A histidine flanked by small and nonpolar residues sits on a helix of the target, an Actinomycetes DUF1876 domain-containing protein. Acidic side chains lie along the same helix and in a neighbouring stretch of the chain. The binder is an antibody Fv. Every structure and outcome here is computed, and none has been checked by experiment.

Target sequence: MIHTKRWTVDVLLTEDDGHTRAEAALRPGPRSDSERELRGVGHARRHPADAEIPKIGDEVAASRALSELAHLLLDVAAGHIEAVTHQTAHLRMPQHHQGVRP

Starting Fv: VH: QVQLQQSGPGLVKPSQTLSLTCAISGDSITKEFEPWNWIRQSPSRGLEWLGRILYYEGWKNDYALSVKSRITINPDTSKNQFSLQLNSVTPEDTAVYYCARSTVYLLRAFDIWGQGTLVTVSS VL: DIQMTQSPSSLSASVGDRVTITCRASQTISYRLAWYQQKPGKAPKLLIYAASMLQSGVPSRFSGSGSGTDFTLTISSLQPEDFATYYCQQTSLHSTFGQGTKVEIK

Folding the sequences together gives this model.
Amino acid sequence: MIHTKRWTVDVLLTEDDGHTRAEAALRPGPRSDSERELRGVGHARRHPADAEIPKIGDEVAASRALSELAHLLLDVAAGHIEAVTHQTAHLRMPQHHQGVRP
Amino acid sequence: QVQLQQSGPGLVKPSQTLSLTCAISGDSITKEFEPWNWIRQSPSRGLEWLGRILYYEGWKNDYALSVKSRITINPDTSKNQFSLQLNSVTPEDTAVYYCARSTVYLLRAFDIWGQGTLVTVSS
Amino acid sequence: DIQMTQSPSSLSASVGDRVTITCRASQTISYRLAWYQQKPGKAPKLLIYAASMLQSGVPSRFSGSGSGTDFTLTISSLQPEDFATYYCQQTSLHSTFGQGTKVEIK
Repeated sequence: MIHTKRWTVDVLLTEDDGHTRAEAALRPGPRSDSERELRGVGHARRHPADAEIPKIGDEVAASRALSELAHLLLDVAAGHIEAVTHQTAHLRMPQHHQGVRP
Repeated sequence: QVQLQQSGPGLVKPSQTLSLTCAISGDSITKEFEPWNWIRQSPSRGLEWLGRILYYEGWKNDYALSVKSRITINPDTSKNQFSLQLNSVTPEDTAVYYCARSTVYLLRAFDIWGQGTLVTVSS
Repeated sequence: DIQMTQSPSSLSASVGDRVTITCRASQTISYRLAWYQQKPGKAPKLLIYAASMLQSGVPSRFSGSGSGTDFTLTISSLQPEDFATYYCQQTSLHSTFGQGTKVEIK
């Protein structure tokens, strides 16, 4: 039997004077609880030269927020493992063979 | 609003047992992956985590190595409270003691703290 | 145990100044870093969790950055209510705290 779970991520973008902030909020499933919500934040600053390319700030900020959320999700998973095992656990994002982040 | 209220005596004689209680309102002591902690603060040692209890398939505890032989943290689910007992105290155990909530979803940061209780260990 | 070293131990600043406090872990702790503010006679107050996440109700002038071993708390424009002692905490299983940074009025 296939078991299905649905997660949603809401991304809120706010823009102020050439600065875009994205906040990604993950709510796992219908058993939602605000204390179980995970958040990632990303920023993008629009340079005056970039004013001619609309929405780049949105996409960059959202991408950064989602990347932070993904890393946080792995740390939360490690935390659940640690709660059960009482041993430190570290989980890392898959990489495209680019080595460790600079 | 979640609140933690501490109670217990502020003066304890050396070699006796330090006992404190933390009452929880606005949250449940049995909420999954939400450990309940004791921390102390003194001028010589700064902030020092002492231990926690967690409800997950029964009660689990984890104690700092420095106090593991002397510490017990117990839940009281009927009163929605948890306690700290520290045996065989010395003047080096003089500190302000705090209870605090943590959760895996904040990577175990302490988001709610009790008001603090100064415990002096003195003859 | 993982040792947490804060720098500086104290600093003097004026209202409106940008303030930066650093924290270094003796080994990698990923994003497992929290920042607290404490005023005399009060419990610590959570400002930042997971290295960079602003706790609900904390003013946006506070920000955190870093991962691994080197972390920074920044106050973009210091306000009168921000004069306090600041602590970092590694949030692994057996948590440890930095020694604190006292921010005082110049």

Numbering runs sequentially along each chain, not by an antibody scheme. Binder residues are marked heavy-chain or light-chain, and all others are the target's. Each trial mutates the best design so far, called the parent, and is compared with it.

At the start, CDR-H3 lies across target Leu72 to His80, while CDR-H1 and CDR-H2 reach His80 to His86. The light chain meets the acidic residues Glu68, Asp75 and Glu82.

Trial 1 pairs heavy-chain p.Tyr105Lys in CDR-H3 with light-chain p.Ala50Gly in CDR-L2, and the result is less likely to bind, by the model. In the parent, the tyrosine hydrogen-bonds to target Arg36 and rests against Arg36, Leu38, Val76 and His80, while the alanine only grazes Leu72. The mutant cannot be placed with confidence, so neither mutation can be singled out.

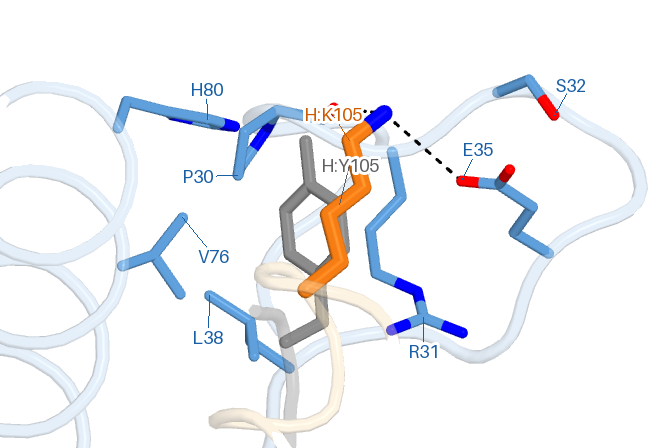
Heavy-chain p.Tyr105Lys near target Leu38, Val76 and His80, with the old side chain gray, the new one orange and target residues blue. Dashes in these pictures mark polar contacts in a single prediction; only those that persist from model to model count as bonds in the text.

Trial 2 combines heavy-chain p.Tyr56Trp in CDR-H2 with heavy-chain p.Tyr105Asn, a pair predicted to be tolerated but no gain. Tryptophan covers target Val84 as tyrosine does. Asparagine gives up the Arg36 hydrogen bond and only brushes Val76 and His80, while light-chain Tyr31 picks up Leu72 and Asp75. Such gains may offset the loss, and heavy-chain Tyr105 appears replaceable in this setting. The parent stays.

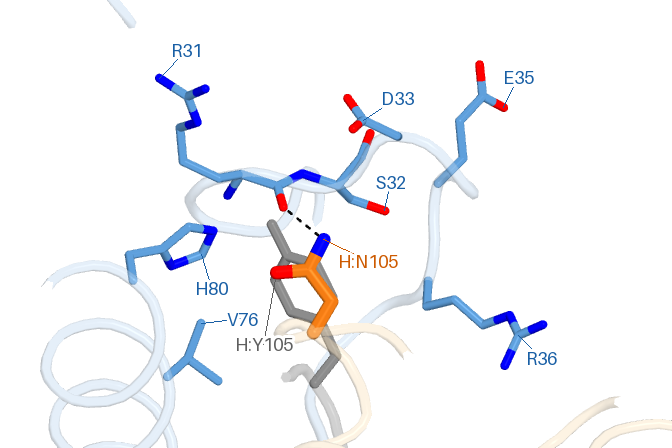
Heavy-chain p.Tyr105Asn near target Arg36, Val76 and His80.

In trial 3, heavy-chain p.Leu106Arg in CDR-H3 is predicted to stabilize the complex. The leucine has no lasting contact with the target, whereas arginine hydrogen-bonds to the backbone of Glu35 and Glu37. Its long side chain ends in hydrogen-bond donors and a positive charge, which plausibly suits this acidic stretch. The mutant becomes the parent.

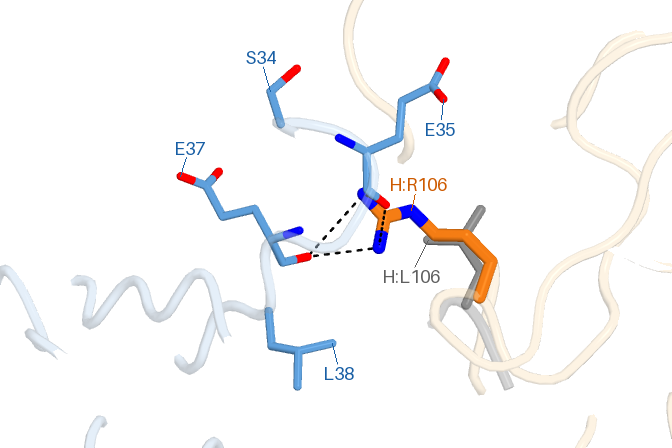
Heavy-chain p.Leu106Arg beside target Glu35 and Glu37.

Trial 4 brings heavy-chain p.Lys60Arg in CDR-H2 and heavy-chain p.Thr103Lys in CDR-H3, together predicted to be advantageous. The old lysine just reaches target His86, while arginine lies against Val84 and His86 and hydrogen-bonds to the Val84 backbone. Heavy-chain Asn61 and Asp62 also gain hydrogen bonds to His86. The new lysine replaces a threonine that has no steady contact and forms a salt bridge with Glu35. Either mutation could account for the gain, and both are carried forward.

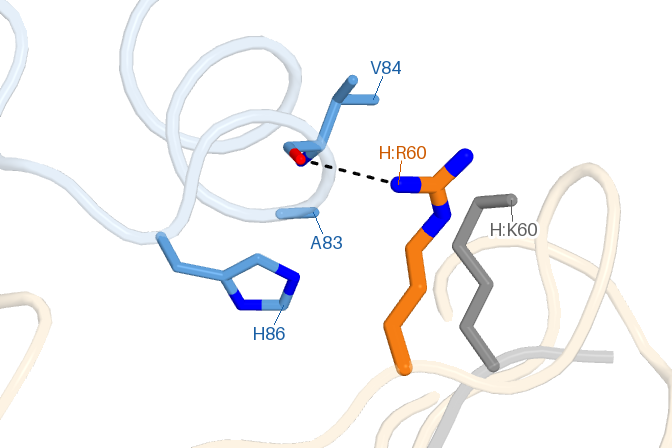
Heavy-chain p.Lys60Arg beside target Val84 and His86.

With light-chain p.Tyr31Glu in CDR-L1, trial 5 is expected to give a much weaker binder. The tyrosine lies over target Glu68, His71 and Leu72, and its backbone hydrogen-bonds to Asp75. Glutamate loses all of this and puts a negative charge near Asp75, and the neighbouring light-chain Ser30 loses its hydrogen bond there too. Lost packing and charge repulsion probably compound each other.

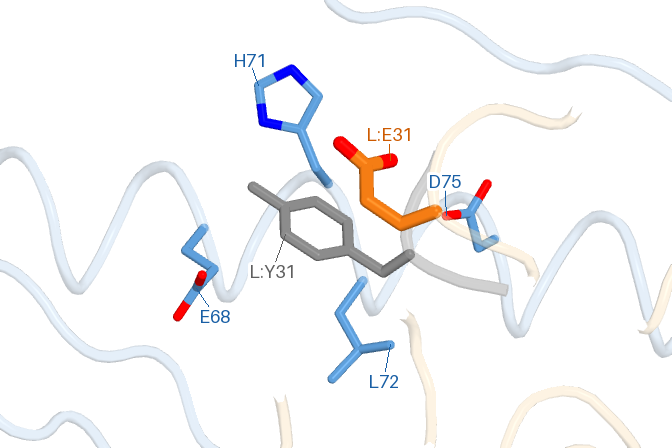
Light-chain p.Tyr31Glu near target Glu68, His71, Leu72 and Asp75.

Trial 6 tests heavy-chain p.Leu107Phe in CDR-H3 with light-chain p.Arg32Gly in CDR-L1, and the pair is predicted to be severely damaging. Phenylalanine extends the leucine's contact with target Asp75 and Val76 to Leu38 and Leu72. Glycine, however, removes the salt bridge that the arginine makes with Asp75 in this parent. That loss is a plausible cause, though the bulkier ring may contribute.

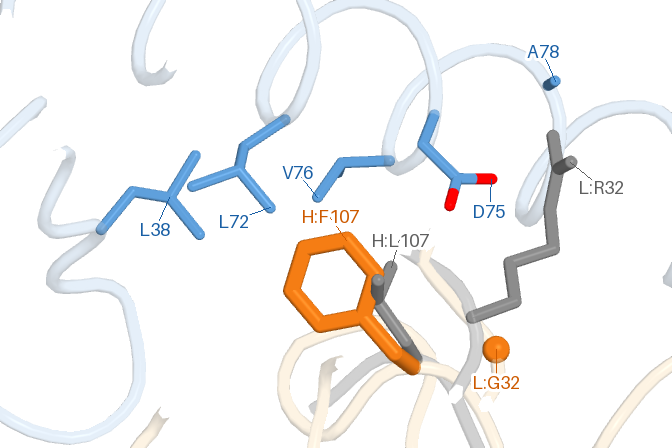
Heavy-chain p.Leu107Phe and light-chain p.Arg32Gly near target Leu72, Asp75 and Val76.

Heavy-chain p.Phe33Leu in CDR-H1 and heavy-chain p.Tyr105Ser make up trial 7, which is far less likely to bind, by the model. In the parent, the phenylalanine sits on target His80 and Ala83, and the tyrosine on Arg36, Val76 and His80. Both rings around His80 go at once, and no reliable pose emerges. Since the tyrosine is replaced without net cost in trial 2, suspicion leans toward losing the phenylalanine.

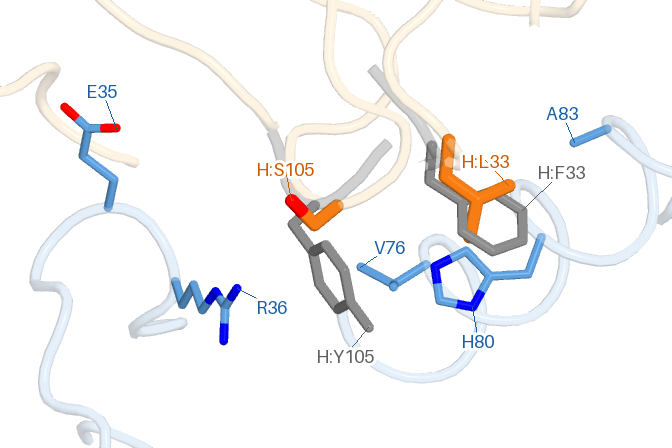
Heavy-chain p.Phe33Leu and p.Tyr105Ser near target Arg36, Val76, His80 and Ala83.

In trial 8, light-chain p.Ser30Gly in CDR-L1 is predicted to be tolerated, with no clear change. Serine hydrogen-bonds to target Asp75, which glycine only skims. The bond seems dispensable, perhaps because light-chain Tyr31 and Arg32 also hold Asp75. The parent is kept.

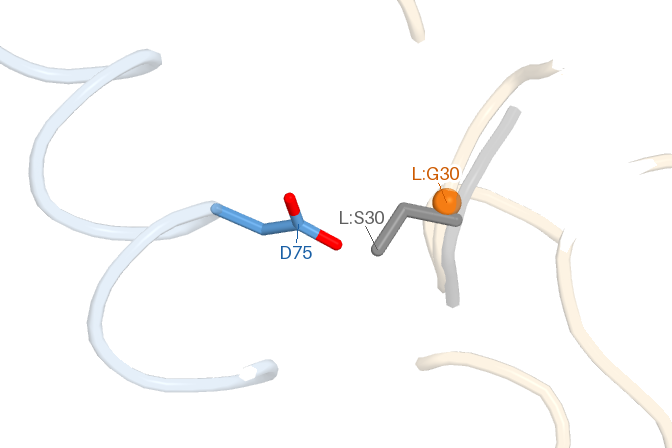
Light-chain p.Ser30Gly beside target Asp75.

Trial 9 joins heavy-chain p.Phe33Lys to heavy-chain p.Asn61Asp in CDR-H2 and is predicted to destabilize the complex greatly. The first mutation puts a charge where a nonpolar ring meets target His80 and Ala83. The second adds an acid at a residue whose backbone hydrogen-bonds to His86. The model finds no dependable arrangement, leaving their separate effects unknown.

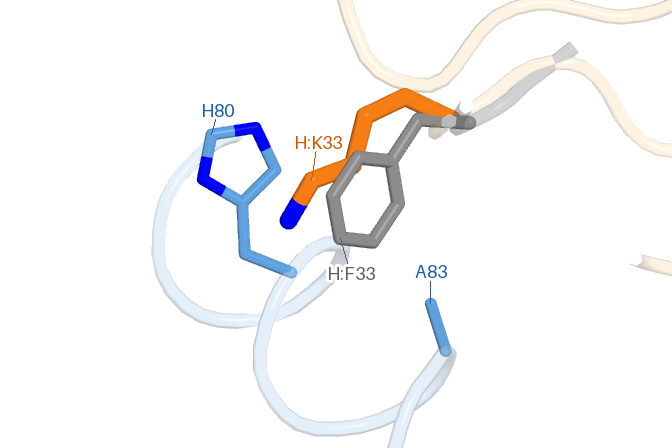
Heavy-chain p.Phe33Lys near target His80 and Ala83.

Trial 10 makes heavy-chain p.Phe33Tyr alone, and a much weaker binder is expected. The ring keeps target His80 but trades Ala83 for Arg36. Heavy-chain Leu54 also leaves Ala83, and heavy-chain Arg60 loses its Val84 hydrogen bond and His86 contact. The only addition is a hydroxyl, which suggests that the phenylalanine's close fit helps seat the adjacent CDR-H2.

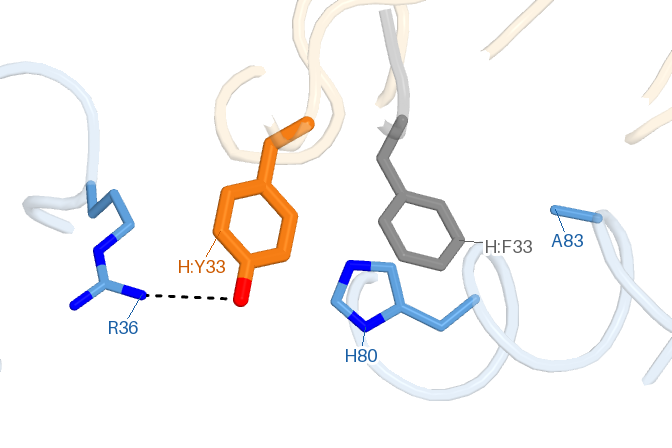
Heavy-chain p.Phe33Tyr near target Arg36, His80 and Ala83.

Heavy-chain p.Glu34Arg in CDR-H1, trial 11, is predicted to be highly damaging. The parent's glutamate lies close to target Glu35, so reversing its charge looks helpful on paper, yet the mutant has no trustworthy pose. The contacts do not explain this. The glutamate may support the antibody's own loop structure.

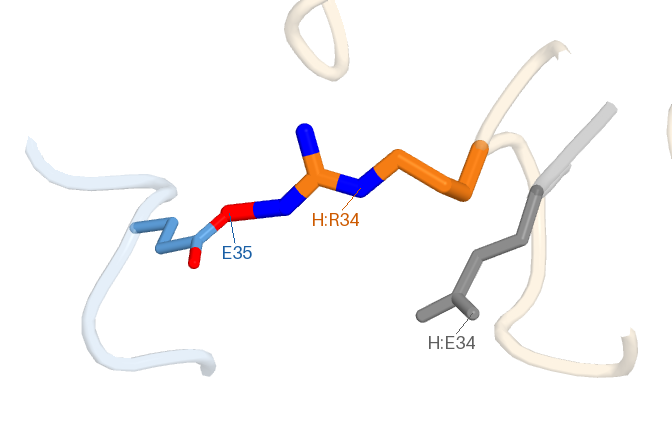
Heavy-chain p.Glu34Arg near target Glu35.

Trial 12 introduces heavy-chain p.Leu107Trp and light-chain p.Ser30Thr, leaving the design much less likely to bind, by the model. Tryptophan spreads over target Leu38, Leu72, Asp75 and Val76 and hydrogen-bonds to Asp75, while threonine loses the serine's bond to Asp75. Heavy-chain Tyr105 slips off His80, and heavy-chain Arg60 and Asp62 off His86. Losing the serine's bond costs little in trial 8, so the large ring may be unseating the Fv, though threonine's own effect is untested.

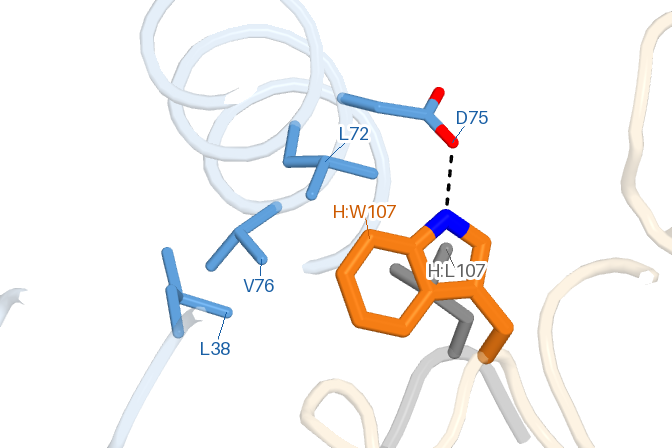
Heavy-chain p.Leu107Trp against target Leu38, Leu72, Asp75 and Val76.

In trial 13, heavy-chain p.Phe33Met with heavy-chain p.Leu54Tyr in CDR-H2 is predicted to destabilize the complex sharply. Methionine retains target His80 but not Ala83. Tyrosine keeps the leucine's contact with Ala83 and adds a hydrogen bond to its backbone, while heavy-chain Arg60 stops packing against Val84. The result fits a need for the phenylalanine's particular shape, without clearing the new tyrosine.

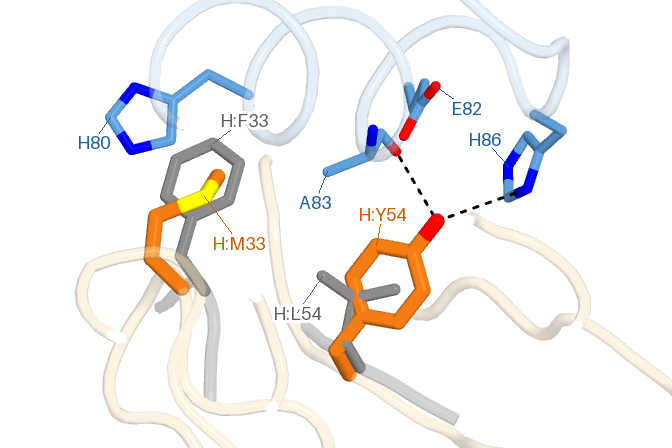
Heavy-chain p.Phe33Met and p.Leu54Tyr near target His80, Ala83 and His86.

Trial 14, heavy-chain p.Arg60Leu, is expected to yield a weaker binder. Leucine cannot donate the arginine's hydrogen bond to the target Val84 backbone and makes only glancing contact with Ala83, Val84 and His86. Heavy-chain Asp62 also loses its bond to His86. This supports a real contribution from the arginine, probably through both its reach and its polar tip.

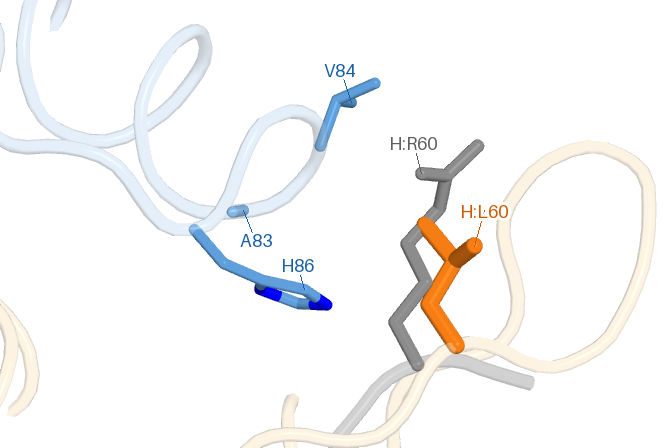
Heavy-chain p.Arg60Leu near target Ala83, Val84 and His86.

Trial 15 couples heavy-chain p.Val104Ile in CDR-H3 with light-chain p.His94Tyr in CDR-L3, and the design is more likely to bind, by the model. Isoleucine sits on target Gly79 and His80 as valine does, and its extra carbon may better fill the space over the glycine. Tyrosine lightly touches His86, where the old histidine has no steady contact. These small differences do not establish which mutation helps, and both enter the parent.

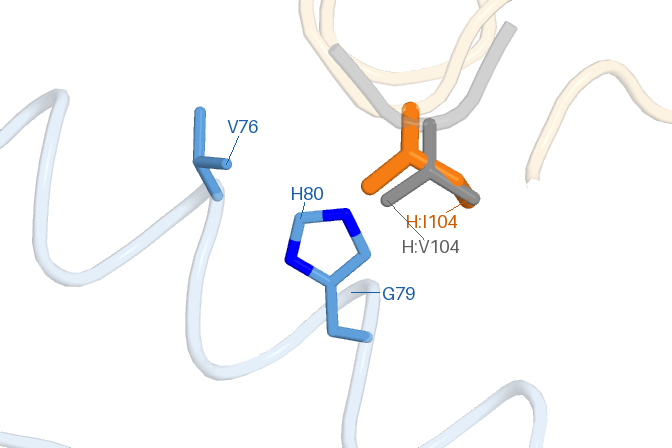
Heavy-chain p.Val104Ile near target Val76, Gly79 and His80.

Heavy-chain p.Tyr56Lys and light-chain p.Tyr31Val, tested in trial 16, are predicted to be damaging. Lysine still rests on target Val84. Valine gives up the tyrosine's coverage of Glu68, His71 and Leu72 and its backbone bond to Asp75, which it now hardly reaches. Together with trial 5, this suggests that the light-chain ring matters, although the lysine may share the cost.

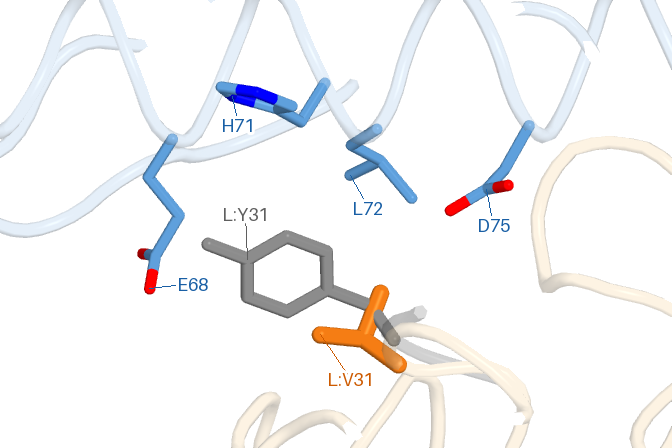
Light-chain p.Tyr31Val near target Glu68, His71, Leu72 and Asp75.

In trial 17, heavy-chain p.Leu107Arg is predicted to destabilize the complex. Arginine exchanges the leucine's packing against target Asp75 and Val76 for a salt bridge with Asp75, and the Fv shifts on the target. Heavy-chain Phe33 loses Ala83, and heavy-chain Lys31 loses its salt bridge with Glu35. Like the aromatic replacements, this suggests that a compact nonpolar side chain fits best here.

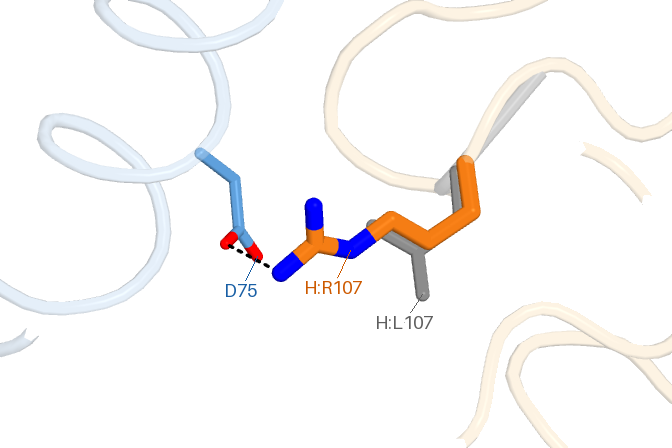
Heavy-chain p.Leu107Arg beside target Asp75, with the old binder laid onto the new pose.

Trial 18 makes heavy-chain p.Arg106Lys, which is predicted to be tolerated and about level with the parent. In place of the arginine's hydrogen bonds to the backbone of target Glu35 and Glu37, lysine lies against Glu35 and forms a salt bridge with it. Either long, positive side chain seems to serve, and the arginine stays.

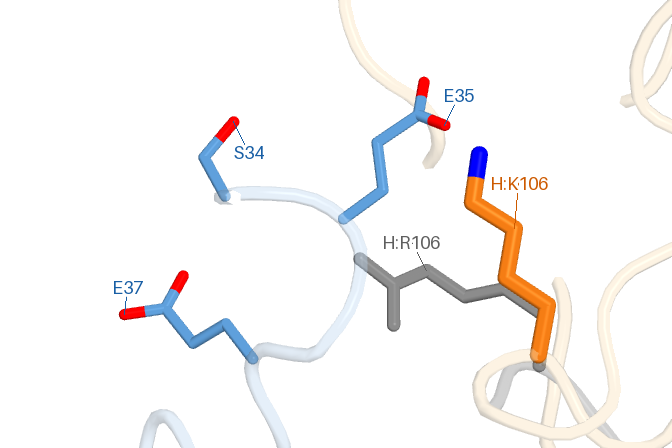
Heavy-chain p.Arg106Lys beside target Ser34, Glu35 and Glu37.

The best design overall comes from trial 15. It carries heavy-chain p.Lys60Arg, p.Thr103Lys, p.Val104Ile and p.Leu106Arg, plus light-chain p.His94Tyr. It is expected to be a much stronger binder than the starting Fv, and its interface is modelled with confidence.

Final Fv: VH: QVQLQQSGPGLVKPSQTLSLTCAISGDSITKEFEPWNWIRQSPSRGLEWLGRILYYEGWRNDYALSVKSRITINPDTSKNQFSLQLNSVTPEDTAVYYCARSKIYRLRAFDIWGQGTLVTVSS VL: DIQMTQSPSSLSASVGDRVTITCRASQTISYRLAWYQQKPGKAPKLLIYAASMLQSGVPSRFSGSGSGTDFTLTISSLQPEDFATYYCQQTSLYSTFGQGTKVEIK

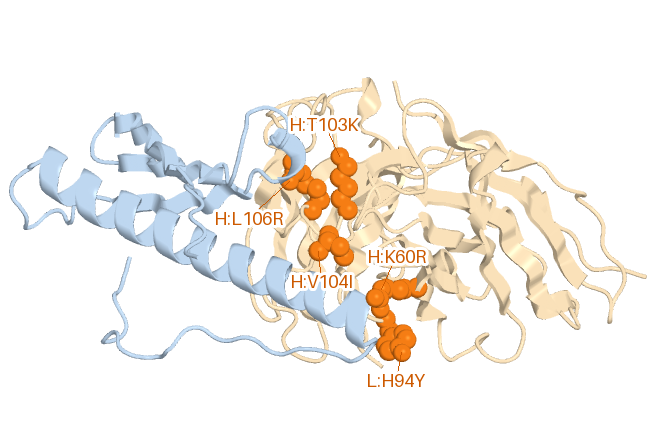
The whole final complex, with the target pale blue, the binder pale orange and side chains that differ from the start as orange spheres.

The predictions favor closely fitted nonpolar side chains on the target helix, with positive groups around them. Heavy-chain Phe33 belongs on His80 and Ala83, since every design that replaces it fares much worse, even with tyrosine alone. Heavy-chain Leu107 suits Asp75 and Val76, and heavy-chain Ile104 covers Gly79 and His80. Light-chain Tyr31 supplies a broad ring over Glu68, His71 and Leu72.

Around this core, the model prefers arginine or lysine at heavy-chain 106 facing Glu35, and arginine at heavy-chain 60 for Val84 and His86. Heavy-chain Lys103 at Glu35 and light-chain Arg32 at Asp75 fit the same pattern, though neither is tested alone. Light-chain Ser30 looks less demanding, as do heavy-chain Tyr56 and Tyr105 in at least one combination.

The predictions argue against an acid at light-chain 31, a large ring or a charge at heavy-chain 107, and arginine in place of heavy-chain Glu34. An added contact or a seemingly better charge match is not favored when it unsettles the fit along the helix.